The antibody Fv covered a patch of helix, strand and loop on its target, a thioredoxin family protein from Bacteroidota. Every structure and every effect on binding described here was computed, not measured.

Target sequence: MNWLELNSESELSEIEKISFAHPVVVFKHSTRCPVSVFAKKTFEREWKMPQDEFPVYLLDLLSFRSVSNAVAEKFNVIHQSPQLIVLQNGKVIYAESHEAISANDAAKAASATVS

Starting Fv: VH: QVQLTESGPGLVAPSQSLSITCTVSGFSLTEYAVHWVRQPPGKGLEWLVVILASGNTRYNSALKSRLSISKDNSKSQVFLKMNSLQTDDTAMYYCARLFLDSYWGQGTTLTVSS VL: DIELTQSPATLSVTPGDSVSLSCRASQSINHALHWYQQKSHESPRLLIKYADTRESGIPSRFSGSGSGTDFTLSINSVETEDFGMYFCQQIKSRTRTFGGGTKLEIK

Here is the predicted structure of the unmutated complex.
Amino acid sequence: MNWLELNSESELSEIEKISFAHPVVVFKHSTRCPVSVFAKKTFEREWKMPQDEFPVYLLDLLSFRSVSNAVAEKFNVIHQSPQLIVLQNGKVIYAESHEAISANDAAKAASATVS
Amino acid sequence: QVQLTESGPGLVAPSQSLSITCTVSGFSLTEYAVHWVRQPPGKGLEWLVVILASGNTRYNSALKSRLSISKDNSKSQVFLKMNSLQTDDTAMYYCARLFLDSYWGQGTTLTVSS
Amino acid sequence: DIELTQSPATLSVTPGDSVSLSCRASQSINHALHWYQQKSHESPRLLIKYADTRESGIPSRFSGSGSGTDFTLSINSVETEDFGMYFCQQIKSRTRTFGGGTKLEIK
Repeated sequence: MNWLELNSESELSEIEKISFAHPVVVFKHSTRCPVSVFAKKTFEREWKMPQDEFPVYLLDLLSFRSVSNAVAEKFNVIHQSPQLIVLQNGKVIYAESHEAISANDAAKAASATVS
Repeated sequence: QVQLTESGPGLVAPSQSLSITCTVSGFSLTEYAVHWVRQPPGKGLEWLVVILASGNTRYNSALKSRLSISKDNSKSQVFLKMNSLQTDDTAMYYCARLFLDSYWGQGTTLTVSS
Repeated sequence: DIELTQSPATLSVTPGDSVSLSCRASQSINHALHWYQQKSHESPRLLIKYADTRESGIPSRFSGSGSGTDFTLSINSVETEDFGMYFCQQIKSRTRTFGGGTKLEIK
């Protein structure tokens, strides 16, 4: 897994633009929460989509809380931790949290929109 | 540091087949697609083909019947083949990584001449 | 395939002039357009990503605008090193189609 790091609010405008060409994944996690650590490891094991088609961003909620708030505001999604979001054309097409996070379901949502 | 390097035969007779190799370093072919683009002398850029990290391929529809692409992930090599060469296939051939960033090789010249 | 039409084919200008290069897509590609510069005997160089975002190290005299089907590359106060070819590229699809190019040359 080659995670792109989401560390600044300025990156959100670029991520929105990228989402018009490629579906974009944002994974919010807490490095000190066992649920988040387990969810991230499960996602890494099960995510089989090519990184050249689906950029995957990792957002550390403990270090970048303001960025996490900006994601919720910009994309009109209620914050959860851990949370997996898939963006396409500037809109959320998949959002799940905690044990409901499914790499397979996220991949299906992303694949349905790719031409 | 990301690098792509093309190698090919230079001069080929008409009707023969072209084989060009792209050798990459600084990234994995299991994570990034590689594209082929050509440029005839004094003319514009023509996108040819992509091989995705998955191994899936997409071809320029006008050239699809003559093109094939493959790769060897362990050797970091991508192989372009073009059949039934004609003189208007004379061009500079580039391999490139064209995702969020853009990285190009220096190109290799193919001349198709009898 | 998505077609890109660049105009004009050639721009002849004096250093210090400001210019605009046009790229038109055959269908909407939203913001999925890149601009490249190519100087003689060199590989293409990425200038502008996603219609309007300058690549790292690109001088601020280069800017991009547009979305959908109509896109513009602007060069304020052309410098002697700016002469060469300019290409647009769509990245909406995996096929990465290029425009035919605009040659920027000294008047």

Numbering runs sequentially along each chain, not by an antibody scheme. At the start, the light chain lay mainly along the target's helix, over E14, K17, I18, F20 and A21. The heavy chain mostly faced the target's loop around D52, and light-chain R94 reached the neighbouring E53.

## Candidate 1

With light-chain K49R/R94Y, predicted binding was on a par with the starting design, which was retained. Framework R49 kept the lysine's salt bridge to target E14. Y94, in CDR-L3, still lay against target E53 but could not pair with its charge, and the heavy chain lost some contact with target D52. These losses came at no evident net cost.

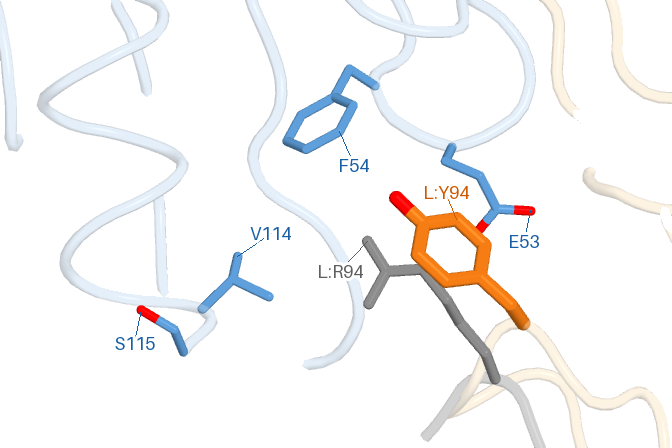
Light-chain R94Y near target E53, with the old side chain gray, the new one orange and target residues blue. Dashes in these pictures mark polar contacts in a single prediction; a bond that most other predictions lack is treated as absent in the text.

## Candidate 2

Heavy-chain L100E with light-chain Y50T/I91D greatly diminished predicted binding. The original residues, in CDR-H3, L2 and L3, had covered target K17, I18 and A21. The candidate could not be placed reliably, but burying carboxylates against a largely nonpolar helix face while removing an aromatic ring was probably costly.

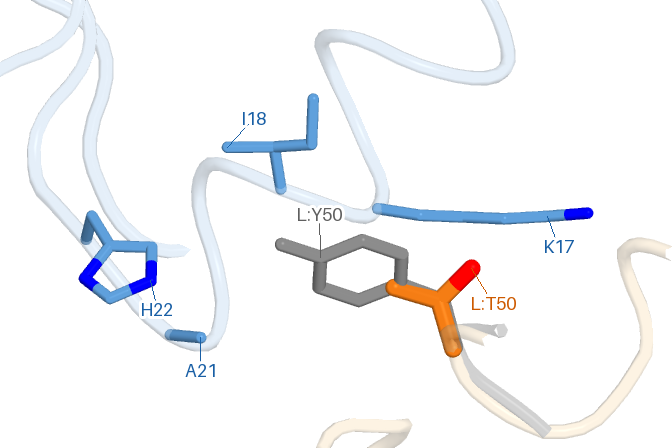
Light-chain Y50T, laid onto the earlier pose, near target K17, I18 and A21.

## Candidate 3

For heavy-chain E31H/Y32R with light-chain I91F, the computed verdict was weaker binding. In CDR-H1, E31 had made a backbone hydrogen bond to target D52 and Y32 had bonded to target N2, while light-chain I91 rested on target A21. With no dependable model of the complex, the loss could not be traced to one mutation.

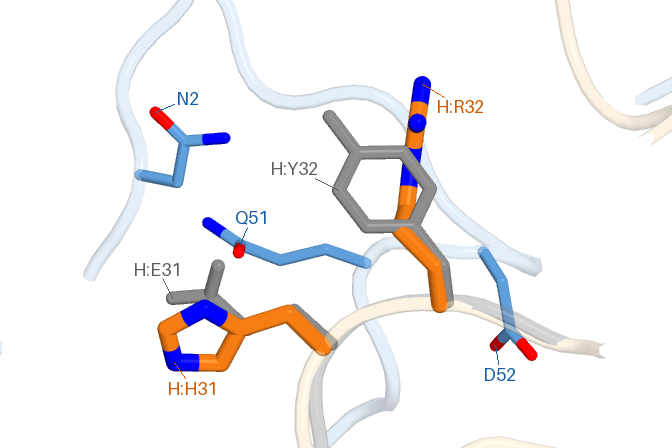
Heavy-chain E31H/Y32R, laid onto the earlier pose, near target N2, Q51 and D52.

## Candidate 4

Heavy-chain Y32F/A33L with light-chain R96F was a large predicted step back. Phenylalanine lacked the hydroxyl for bonding to target N2, and light-chain R96 had only grazed target H22. Leucine may have crowded target D52, which sat close enough to bond to the heavy-chain A33 backbone, though the binding geometry was uncertain.

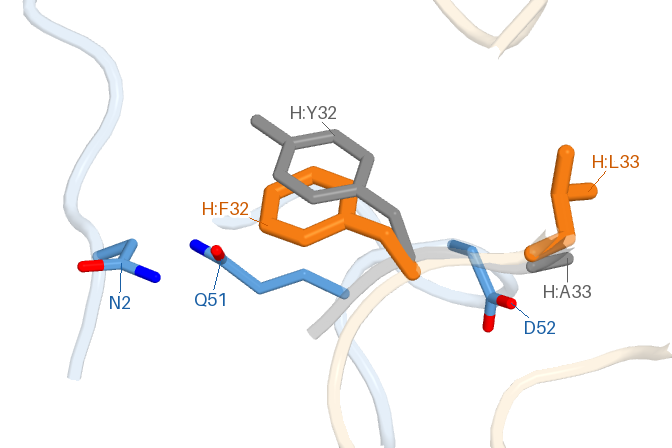
Heavy-chain Y32F/A33L near target N2, Q51 and D52.

## Candidate 5

Heavy-chain F99S with light-chain A32V won on predicted affinity and became the best design so far. In CDR-H3, F99 had lain against target H22, D52 and P55, whereas serine just brushed D52. Light-chain V32 kept the contact with target A21.

Removing the ring may have let the heavy chain settle differently. Its Y32, A53 and L100 gained packing on target D52, P50 and P55 respectively, although A33 and A53 gave up some contact with D52.

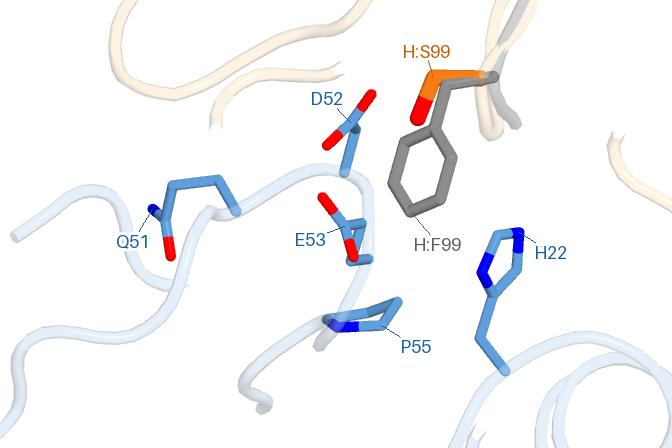
Heavy-chain F99S near target H22, D52 and P55.

## Candidate 6

The candidate with heavy-chain L52N and light-chain R94I/R96Y was predicted to perform worse than the best design so far. In CDR-H2, N52 turned a glancing contact with target E53 into packing and a hydrogen bond. However, the light chain lost R94's salt bridge to E53 and V32's packing on target A21, and neither I94 nor Y96 engaged the target consistently. Since the salt bridge had also gone in candidate 1, its loss alone was an unconvincing explanation.

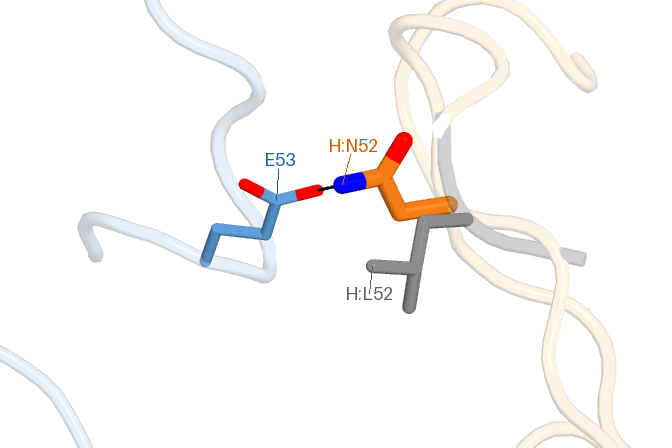
Heavy-chain L52N beside target E53.

## Candidate 7

Next came heavy-chain Y32R with light-chain Y50M/D52Y, which sharply reduced modelled binding and left the pose unresolved. Heavy-chain Y32 had rested on target Q51 and D52. In CDR-L2, Y50 had covered target K17 and I18 while light-chain D52 paired with K17. Giving up both rings and the countercharge plausibly loosened each side of the interface.

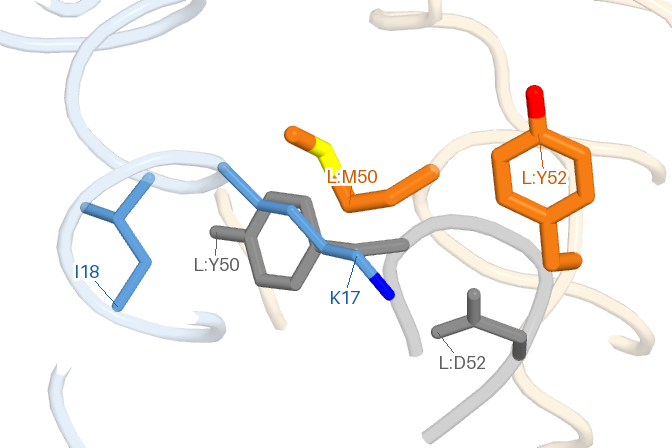
Light-chain Y50M/D52Y near target K17 and I18.

## Candidate 8

With heavy-chain A33I/L100Y and light-chain Y50D, predicted binding worsened greatly, and no trustworthy complex emerged. Isoleucine added branching where the backbone met target D52, and tyrosine may have overfilled the leucine's place against target I18 and P55. Aspartate might suit target K17 but could hardly cover I18 as light-chain Y50 had.

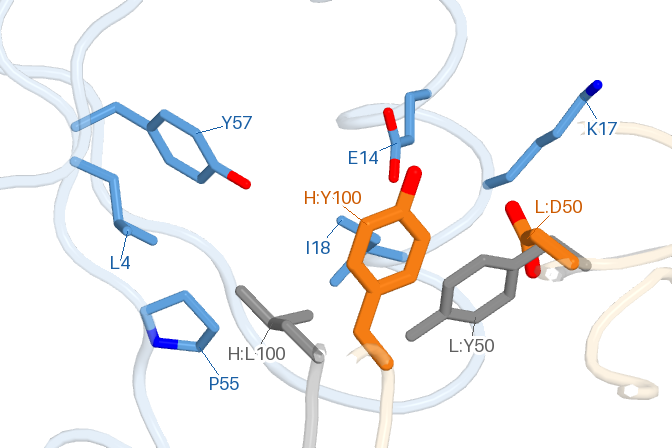
Heavy-chain L100Y and light-chain Y50D, laid onto the earlier pose, near target K17, I18 and P55.

## Candidate 9

Heavy-chain T30W/A33R/A53R marked a severe regression in computed binding. The small original residues had sat by target P50 and D52. Arginine might seem a natural partner for this acidic loop, but so much added bulk probably prevented a close approach. The model was too uncertain to confirm that.

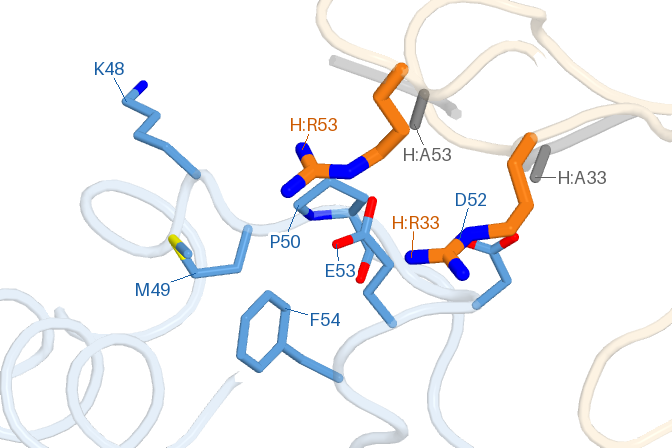
Heavy-chain A33R/A53R, laid onto the earlier pose, near target P50, D52 and E53.

## Candidate 10

Heavy-chain T30Y with light-chain N30Y came out ahead on predicted affinity, and both were carried forward. Heavy-chain Y30 only skimmed target P50, as threonine had. In CDR-L1, tyrosine replaced asparagine against target F20, presumably offering the ring a broader surface, and light-chain K92 regained a hydrogen bond to the F20 backbone.

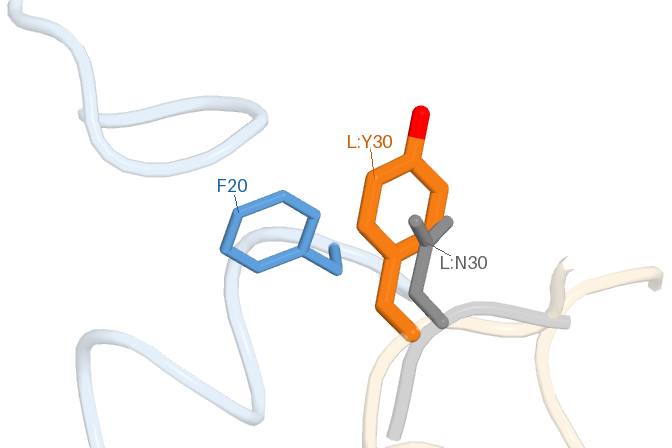
Light-chain N30Y beside target F20.

## Candidate 11

Light-chain Y30M alone was expected to bind less well than the best design so far. Methionine still lay against target F20, so the contact survived. This isolated comparison suggested that a flat, rigid ring suited F20 better than a flexible hydrophobic chain.

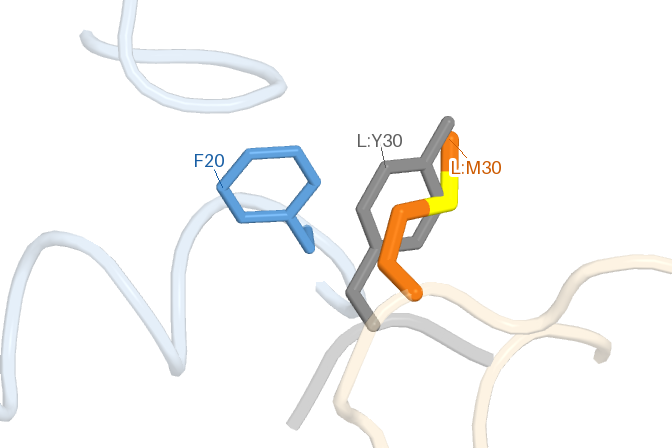
Light-chain Y30M beside target F20.

## Candidate 12

Heavy-chain Y32M/A53K with light-chain H31L strongly diminished predicted binding. The replaced residues had packed against target D52, P50 and K17 respectively. A long lysine beside P50 and the missing heavy-chain ring were plausible causes, but there was no credible pose in which to check them.

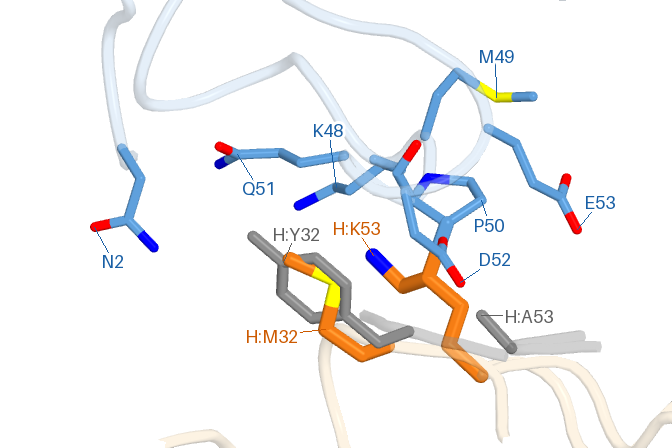
Heavy-chain Y32M/A53K near target P50, Q51 and D52.

## Candidate 13

For heavy-chain A53G/L98D with light-chain K92R, the prediction was improved binding, making this the best design so far. In CDR-L3, R92 kept the hydrogen bond to the target F20 backbone, and its longer, forked side chain also bonded to target N89.

Heavy-chain G53 touched the target only lightly, but perhaps freed its neighbours, since heavy-chain E31 and S54 gained backbone hydrogen bonds to target Q51 and E53 respectively. Heavy-chain position 98 had no persistent contact before or after, leaving its role unexplained.

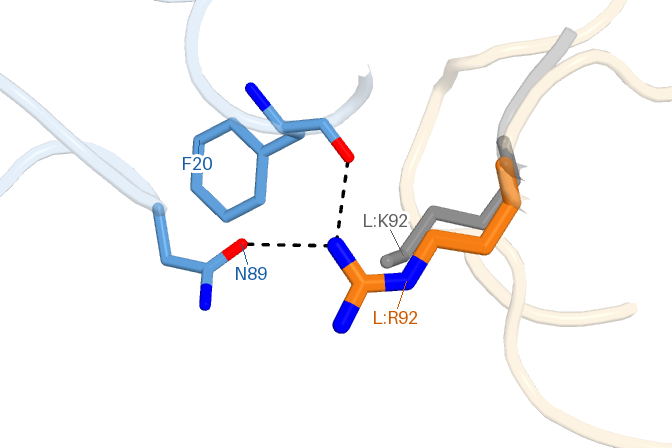
Light-chain K92R near target F20 and N89.

## Candidate 14

Heavy-chain Y30G/A33Y with light-chain I91L was a major predicted setback. Heavy-chain Y33 kept the backbone bond to target D52 and added packing on D52 and E53, while the other mutated positions stayed peripheral. New hydrogen bonds formed elsewhere, though light-chain V32 came off target A21. The contacts did not explain so large a drop, but the bulky ring may have strained the fit.

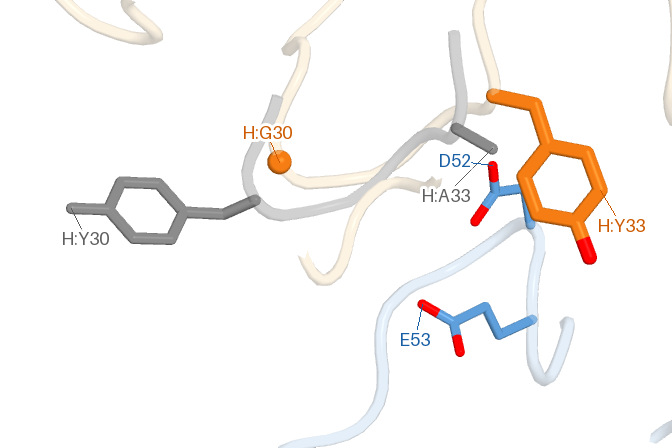
Heavy-chain Y30G/A33Y near target D52 and E53.

## Candidate 15

Heavy-chain L100I with light-chain Y30I lost heavily on predicted affinity. Heavy-chain I100 kept target P55 but no longer reached I18, probably because it branches nearer the backbone. Light-chain I30 still met target F20, without an aromatic face. Elsewhere, light-chain H31 gained a hydrogen bond to the target K17 backbone and heavy-chain S54 lost its bond to target E53.

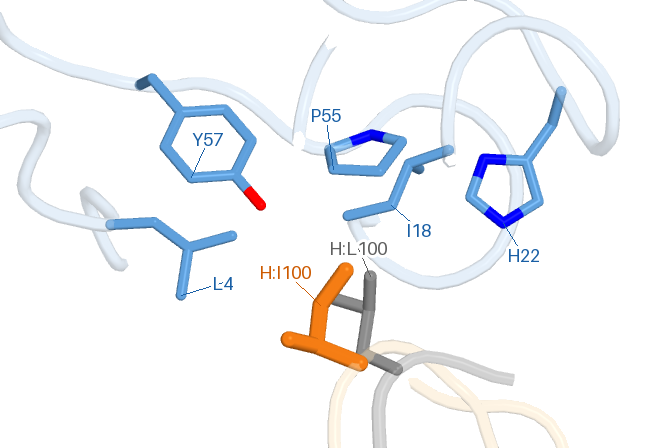
Heavy-chain L100I near target I18 and P55.

## Candidate 16

The candidate with heavy-chain Y30E and light-chain V32A was predicted to perform far worse than the best design so far. Valine had spanned target F20 and A21, whereas the smaller alanine reached only A21. Heavy-chain E30 remained marginal at target P50 but added negative charge near an acidic loop. Despite light-chain gains at target A21 and H22, the heavy chain lost hydrogen bonds from E31 to target Q51 and from S99 to target H22 and D52.

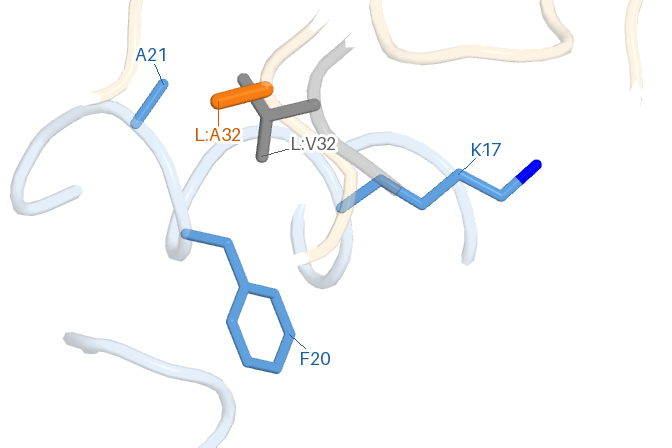
Light-chain V32A near target F20 and A21.

## Candidate 17

Light-chain H31Q, on its own, enhanced predicted binding and was kept. Histidine had packed on target K17 and F20, and glutamine retained only K17. However, light-chain Y50 and T53 gained hydrogen bonds to K17, suggesting that the flexible amide let CDR-L2 sit better against the helix.

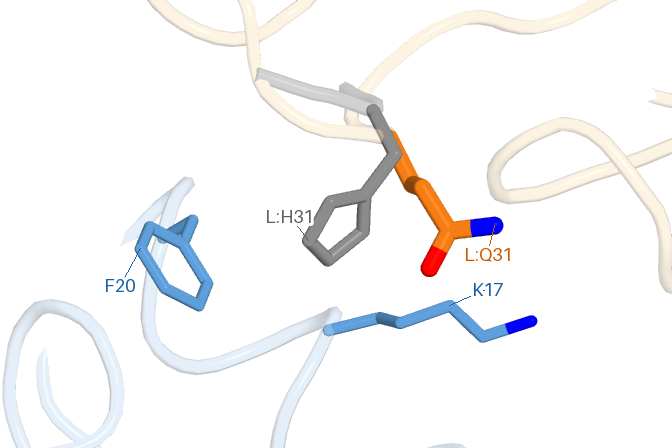
Light-chain H31Q near target K17 and F20.

## Candidate 18

With heavy-chain A33S/S54L and light-chain I91G, computed binding improved, and these mutations were retained. Heavy-chain S33 preserved the backbone bond to target D52 and added a side-chain hydrogen bond with little extra bulk. Heavy-chain L54 traded a bond to target E53 for nonpolar packing on P50, while light-chain G91 stayed at the fringe of target A21.

Heavy-chain Y30 and Y32 also gained hydrogen bonds to the target's K48 backbone and Q51 respectively, and heavy-chain S99 packed on D52. The credit could not be divided among the mutations.

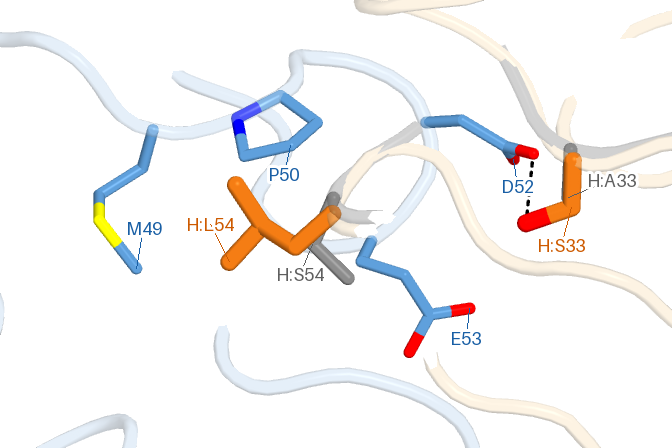
Heavy-chain A33S/S54L near target P50, D52 and E53.

## The resulting design

Candidate 18 was the best overall, with a confidently modelled interface and far better predicted binding than the start. It carried heavy-chain T30Y/A33S/A53G/S54L/L98D/F99S and light-chain N30Y/H31Q/A32V/I91G/K92R.

Its sequence: VH: QVQLTESGPGLVAPSQSLSITCTVSGFSLYEYSVHWVRQPPGKGLEWLVVILGLGNTRYNSALKSRLSISKDNSKSQVFLKMNSLQTDDTAMYYCARDSLDSYWGQGTTLTVSS VL: DIELTQSPATLSVTPGDSVSLSCRASQSIYQVLHWYQQKSHESPRLLIKYADTRESGIPSRFSGSGSGTDFTLSINSVETEDFGMYFCQQGRSRTRTFGGGTKLEIK

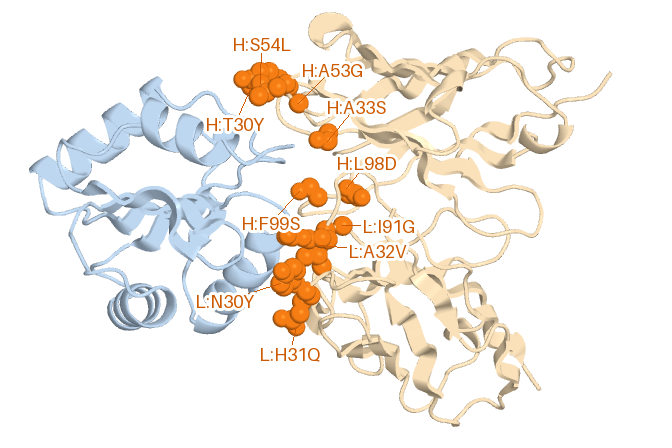
The whole final complex, with the target pale blue, the binder pale orange and side chains that differ from the start as orange spheres.

Along the target's helix, the predictions favored an aromatic ring at light-chain 30 against F20 and glutamine at light-chain 31 beside K17. These were the only preferences tested by single mutations. The better designs also had light-chain V32 over F20 and A21, light-chain Y50 and heavy-chain L100 covering I18, and light-chain D52 and T53 as polar partners for K17. Light-chain R92 bridged the F20 backbone and target N89.

At the target's acidic loop, the predictions favored close backbone contact from heavy-chain 31 and 33, tyrosine at heavy-chain 32, and small residues at heavy-chain 33, 53 and 99, with serine at 33 bonding to D52. Heavy-chain L54 suited target P50, while the salt bridge from light-chain R94 to target E53 appeared less essential.

The changes to avoid, all inferred from combined mutations, were bulk at heavy-chain 33 or 53, even when positively charged, acidic residues against the helix's nonpolar face, and replacement of heavy-chain Y32, heavy-chain L100 or light-chain Y50.